Mutations in a minibinder against a bacterial PIN domain protein

The target was a bacterial PIN domain-containing protein.

Target sequence: MAKHLIDTDLYIDLIQSGTTLPLIREIYDKDAPGIYFSSVVAQELLAGARSPAGKRRVEILFRPFEKVGRVVTPSHNQWKAAGGILAKVRKDRPDLKSKLPALVNDCLLALTARSLGATLYTRNRDDFMLLQSVRSFSLVVIT

Starting binder sequence: MITEEELERLLRELREFLRNHGVDDSVKALVDDIVAELRGGGDDTEILILQAWFIIAYYRREARRRRRRRRRRRRR

This is the structural model for those sequences.
């Protein structure tokens, strides 16, 4: 059974404009039982919500995954692995040192996808391809 | 964009889902909330439809997985 993990940016577009609805619906039609929701994505969506209505829309989105036990949370070992990936990025790309704090959530999401054997879907080509050069995971970049 | 016909089909499938599956109270409450919100016609209709499809597909697949595992233990 194929497994899928959807990045925050695609859900933001779904909530704000609906532009990613056809893509997300295609994933659901194909493999709904294999879709997982990251707690990293949930917290990013909630942090971006500016009103009670916005918060409710975010909660509607992940509520079914909570009920069926498909919200995944990074383990301590995944947090440790993210530190190792960021250390290697720092060594290989010292020009990116100031960006490392902004890559933490992406690392956790990539490591979640790796651990699940899931494909990660995102529009953020540059960050996830950089992380993929350090640690393998399945990635689909949406243009 | 969902048509009125697609919405009525989805509501019928959600009602049939509740009737035909032994889901726990928290999942039943979620489905009831989705149905109530869809009937209310708010701005969240497309997100709610997506979540309803996820629930239906998830439980249909899980039931099929349980039956397939039991059948593979027997010789064909």
């Amino acid at each position: 059974m194929a497994k899928h993990l959807i990045d925050t940016d695609l859900y933001i577009d779904l909530i704000q404009s609906g532009t990613t609805l056809p893509l997300i619906r295609e994933i659901y039609d194909k493999d709904a039982p294999g879709i997982y929701f990251s707690s990293v994505v949930a917290q990013e969506l909630l942090a971006g919500a500016r009103s009670p209505a916005g918060k409710r829309r975010v909660e509607i989105l992940f509520r079914p995954f909570e009920k069926v036990g498909r919200v995944v949370t990074p383990s301590h070992n995944q947090w440790k692995a993210a530190g190792g990936i960021l250390a290697k990025v720092r060594k290989d790309r010292p020009d990116l040192k100031s960006k490392l704090p902004a890559l933490v959530n992406d690392c956790l999401l990539a490591l979640t996808a790796r651990s699940l054997g899931a494909t990660l879907y995102t529009r953020n080509r540059d960050d996830f391809m950089l992380l993929q050069s350090v640690r393998s995971f399945s990635l689909v970049v949406i243009t | 964009m969902i048509t009125e016909e697609e919405l009525e089909r989805l509501l019928r499938e959600l009602r049939e889902f509740l009737r035909n599956h032994g889901v726990d109270d928290s999942v039943k409450a979620l489905v009831d909330d989705i149905v109530a919100e869809l009937r209310g016609g708010g701005d969240d209709t497309e997100i709610l439809i997506l979540q309803a499809w996820f629930i239906i597909a998830y439980y249909r697949r899980e039931a099929r997985r349980r039956r397939r595992r039991r059948r593979r233990r027997r010789r064909r």

All structures and outcomes here were computed rather than measured, with binding predicted from a model's score for the interface.

The first trial made Leu30Ile in binder helix 2, where leucine lay against the target's Arg63 and Pro64. The score was about the same, and the starting design remained the running best. Isoleucine touched target Lys67 instead, and binder Gln51 lost its hydrogen bond to the backbone of target Leu61. The position seemed to tolerate either shape.

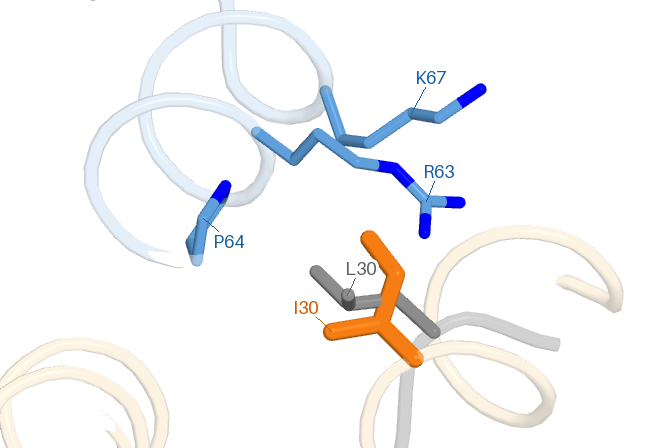
Leu30Ile, with the old side chain in gray, the new one in orange, and target Arg63, Pro64 and Lys67 in blue. The close-ups each come from a single predicted structure, whose polar contacts are dashed; the text follows the consensus of the predictions, so the two can differ.

Gln51Met/Arg61Trp changed helix 3. Besides making that hydrogen bond, Gln51 had touched target Ile60, Leu61 and Pro64, while Arg61 rested on target Pro33. The pair was superior by the score and was carried forward. Methionine gave up the hydrogen bond but added target Tyr28, and tryptophan spanned target Met1 and Pro33. Broader nonpolar contact may have helped, though neither mutation could be credited alone.

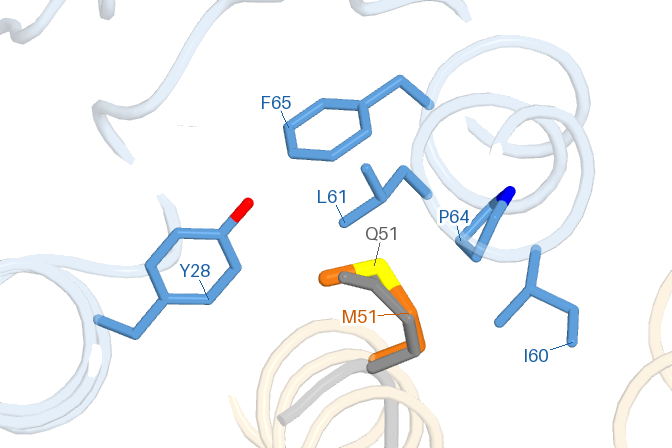
Gln51Met with target Tyr28, Ile60, Leu61, Pro64 and Phe65.

Phe54His/Tyr58Lys replaced two aromatic residues of helix 3. Phe54 had sat among target Tyr28, Ala32, Pro64, Phe65 and Val68, and Tyr58 against target Val68 and Arg70. By the score, this design was far inferior to the running best. It could not be placed on the target with confidence. Polar side chains probably suited this largely hydrophobic patch poorly, but their separate effects were unknown.

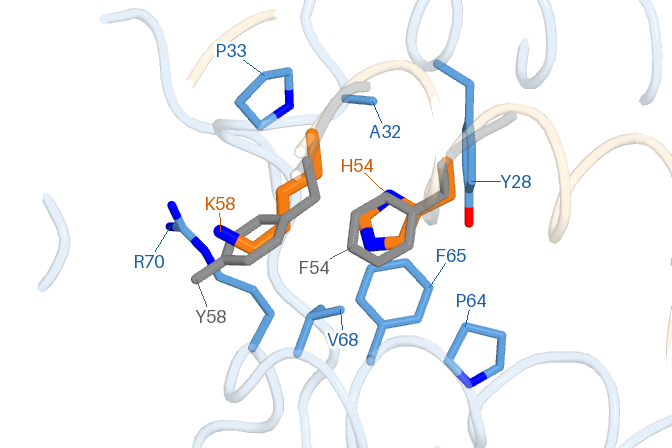
Phe54His/Tyr58Lys with target residues including Tyr28, Phe65, Val68 and Arg70.

Trp61Val exchanged the ring that covered target Met1 and Pro33 for a short, branched side chain. It proved inferior by the score, so tryptophan stayed. Valine reached only Pro33, and binder Arg65 came near the like charge of target Arg70. Valine was probably too small to cover this surface.

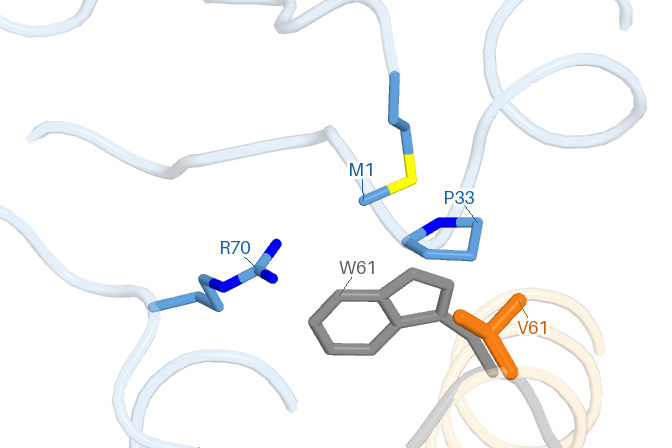
Trp61Val with target Met1, Pro33 and Arg70.

Next came Leu50Ile in helix 3, where leucine leaned on target Arg25 and Tyr28. The score ranked it inferior, and it was dropped. Isoleucine touched target Leu14, Leu21, Ile24 and Tyr28 but left Arg25. Although it met more neighbors, its branch close to the backbone may have suited the helix or the site less well.

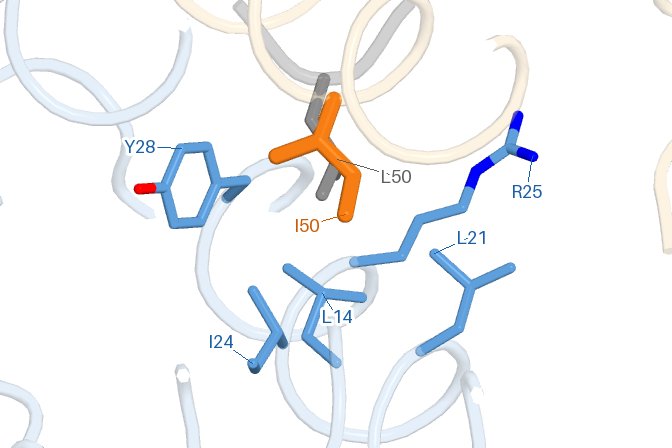
Leu50Ile with target Leu14, Leu21, Ile24, Arg25 and Tyr28.

Ile47Leu made the opposite exchange one turn earlier, where isoleucine contacted target Leu14, Ile15, Arg57, Ile60 and Leu61. Superior by the score, it became the running best. Leucine kept only Leu14, Arg57 and Ile60, so added contacts did not explain the gain. Its greater preference for helices was one possible reason.

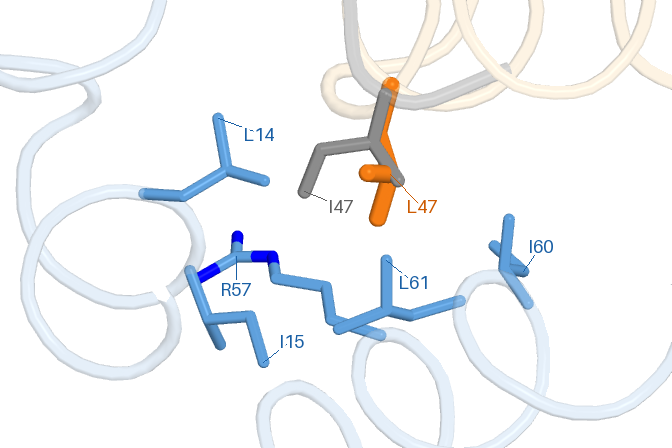
Ile47Leu with target Leu14, Ile15, Arg57, Ile60 and Leu61.

Trp53Arg altered a helix 3 residue that had no consistent partner on the target. The result was superior by the score and was kept. Arginine only grazed target Asp29, and binder Glu46 lost contact with target Leu21. A positive charge near the aspartate may have been more useful than an unengaged ring, although the contact was thin evidence.

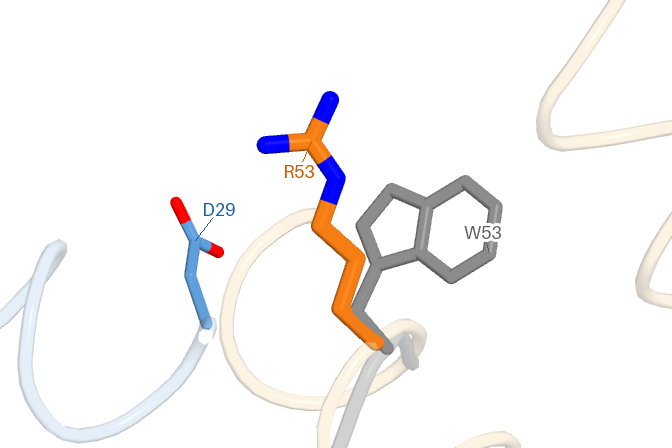
Trp53Arg with target Asp29.

Phe54Trp enlarged the ring surrounded by target Tyr28, Ala32, Pro64, Phe65 and Val68. It came out about level by the score, and phenylalanine was retained. Tryptophan added target Ile35 and Arg70 and a hydrogen bond to the backbone of target Ala32. However, binder Tyr58 lost its contact with target Pro33 and a hydrogen bond to the backbone of target Val68, so gains and losses may have canceled.

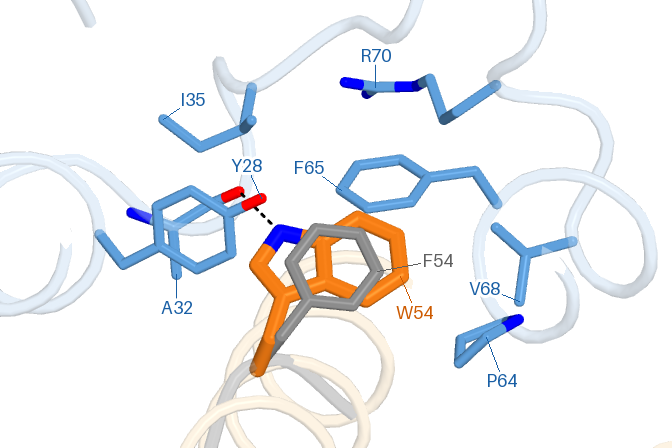
Phe54Trp with target residues including Tyr28, Ala32, Ile35 and Arg70.

Asp33Asn neutralized a helix 2 residue that formed a salt bridge with target Arg63. The score was essentially unchanged, as was the choice of running best. Asparagine made no lasting contact with the target, which suggested that this bridge contributed little, as is common for ion pairs exposed to water.

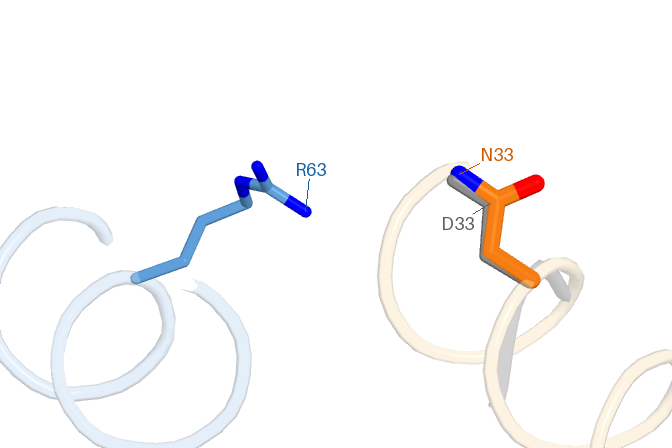
Asp33Asn with target Arg63.

Met51Asp put a charge where methionine had nestled among target Tyr28, Ile60, Leu61, Pro64 and Phe65. The design was superior by the score and took over as the running best. Aspartate still touched Ile60 and Pro64 and formed a salt bridge with target Arg63, which also paired with binder Glu37 in place of binder Asp33. The rearranged charge pairing apparently outweighed the lost hydrophobic contact.

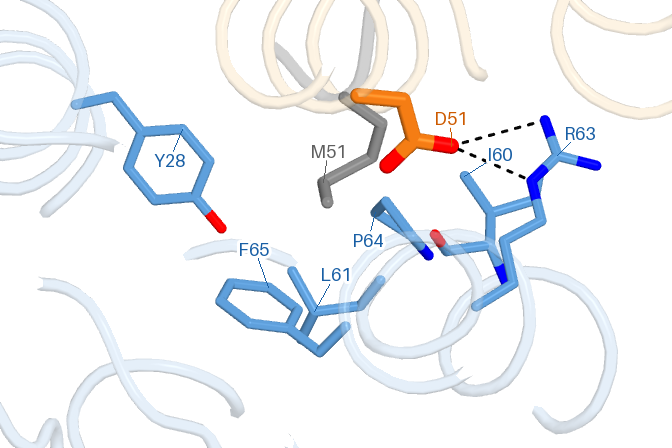
Met51Asp with target Tyr28, Ile60, Leu61, Arg63, Pro64 and Phe65.

Val35Ile lengthened a helix 2 side chain that made no regular contact with the target. The score placed it superior, and it was adopted. Isoleucine did not engage the target either, so the interface offered no explanation. Better packing within the binder or a steadier helix might have been responsible.

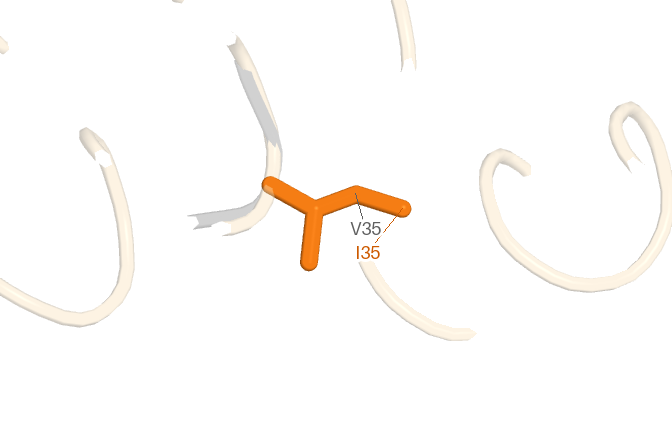
Val35Ile, with no target residue near enough to be drawn.

Leu50Phe introduced a ring where leucine now touched target Leu14, Arg25 and Tyr28. This trial was inferior by the score, and leucine stayed. Phenylalanine kept those partners and added target Leu21 and Ile24, while binder Glu46 lost the contact it had regained with Leu21. As with isoleucine, fit seemed to matter more than the number of neighbors.

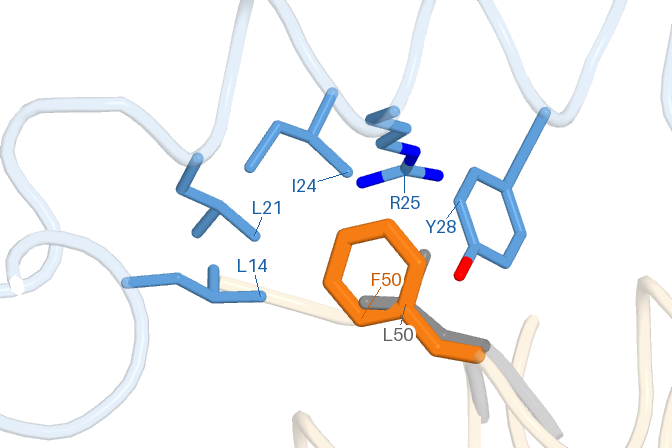
Leu50Phe with target Leu14, Leu21, Ile24, Arg25 and Tyr28.

In helix 2, Ile34Asp replaced a residue that only brushed target Arg63. Inferior by the score, it was set aside. Aspartate formed a salt bridge with Arg63, but binder Glu37 lost its own, and binder Leu30 and Asp51 lost contact with target Pro64 and Ile60, respectively. The extra acid may have competed for an arginine that was already well paired.

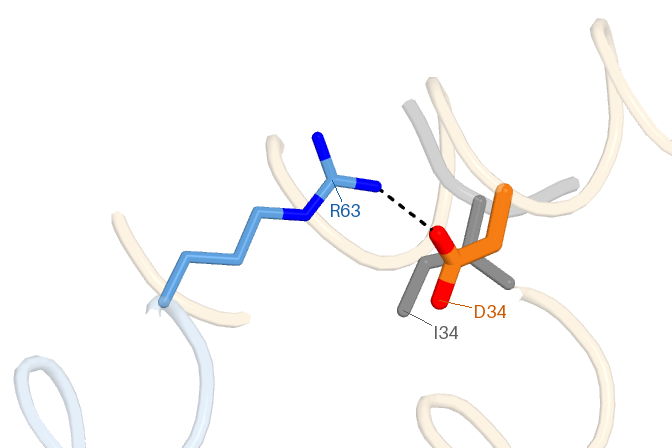
Ile34Asp with target Arg63.

Lys28Ile/Asp51Met changed a helix 2 lysine with no persistent target contact, along with the aspartate that touched target Ile60 and Pro64 and paired with target Arg63. The combination was far inferior by the score and was discarded. The binder took a different pose, with Met51 on target Pro64 and Val68 and binder Ile28 unengaged. Losing the salt bridge may have contributed, but the trial did not separate the two mutations.

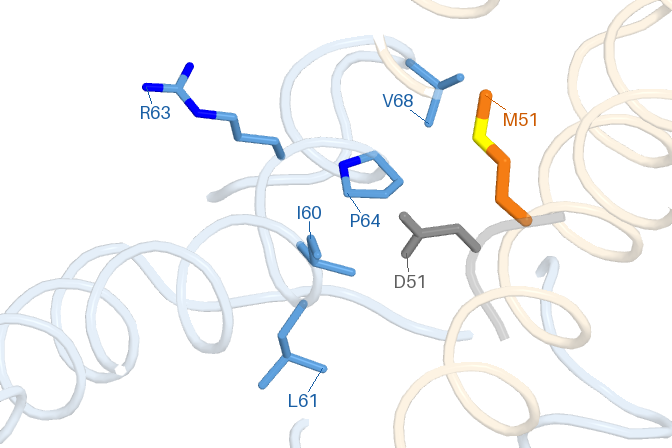
Asp51Met with target Ile60, Leu61, Arg63, Pro64 and Val68.

Leu50Phe/Phe54Trp enlarged two side chains that shared target Tyr28, the first also touching target Leu14 and Arg25 and the second the patch around target Phe65. The score rated it far inferior to the running best. Phe50 gained target Ile24 but lost Arg25, Trp54 hydrogen-bonded to the backbone of target Ala32, and binder Glu46 left target Leu21. The drop exceeded that of either earlier single mutation, perhaps because two larger rings one turn apart crowded each other.

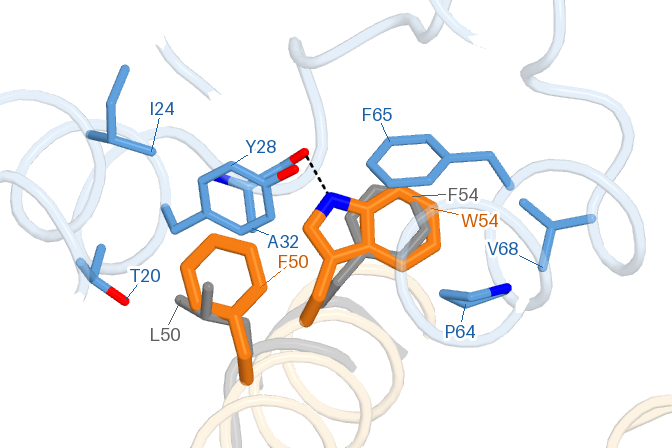
Leu50Phe/Phe54Trp with target residues including Ile24, Tyr28, Ala32 and Phe65.

Leu50Phe/Asp51Met replaced both the leucine on target Leu14, Arg25 and Tyr28 and the aspartate paired with target Arg63. It was inferior by the score and was not kept. Phe50 added target Thr20, and Met51 lay against target Ile60, Leu61, Pro64 and Phe65, but Arg63 lost its bridges to binder positions 37 and 51. The added nonpolar contact apparently did not compensate, although Leu50Phe alone had also been inferior and might have accounted for the loss.

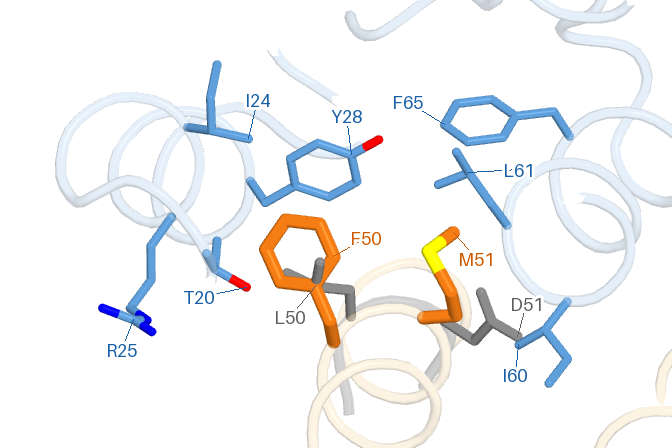
Leu50Phe/Asp51Met with target residues including Thr20, Tyr28, Ile60 and Phe65.

The best design overall carried Val35Ile/Ile47Leu/Gln51Asp/Trp53Arg/Arg61Trp. It was far superior to the start by the score, and its interface was predicted with confidence.

Final binder sequence: MITEEELERLLRELREFLRNHGVDDSVKALVDDIIAELRGGGDDTELLILDARFIIAYYRWEARRRRRRRRRRRRR

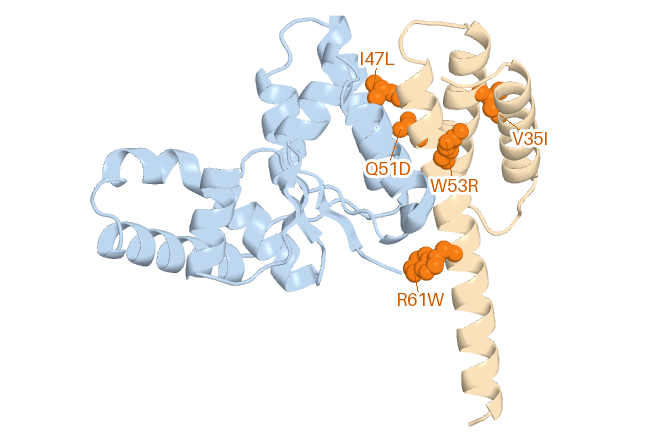
The final complex, with the target in pale blue, the binder in pale orange and the side chains that differ from the start as orange spheres.

The predictions favored a binder whose helix 3 laid a hydrophobic face on the target: leucines at 47 and 50 near target Leu14, Phe54 among target Tyr28, Pro64 and Phe65, Tyr58 on target Val68, and Trp61 over target Met1 and Pro33. Beside that face, the best design set acids against arginines, with binder Glu37 and Asp51 sharing target Arg63 and binder Asp44 meeting target Arg56 and Arg57. Binder Arg53, which ended in a salt bridge with target Asp29 despite lying near target Arg25, was also favored, as was binder Ile35 outside the interface. The predictions went against replacing the binder's aromatics at 54 and 58 together with polar residues, shrinking 61 to valine, adding an acid at 34, and putting isoleucine or phenylalanine at 50, especially phenylalanine beside a tryptophan at 54.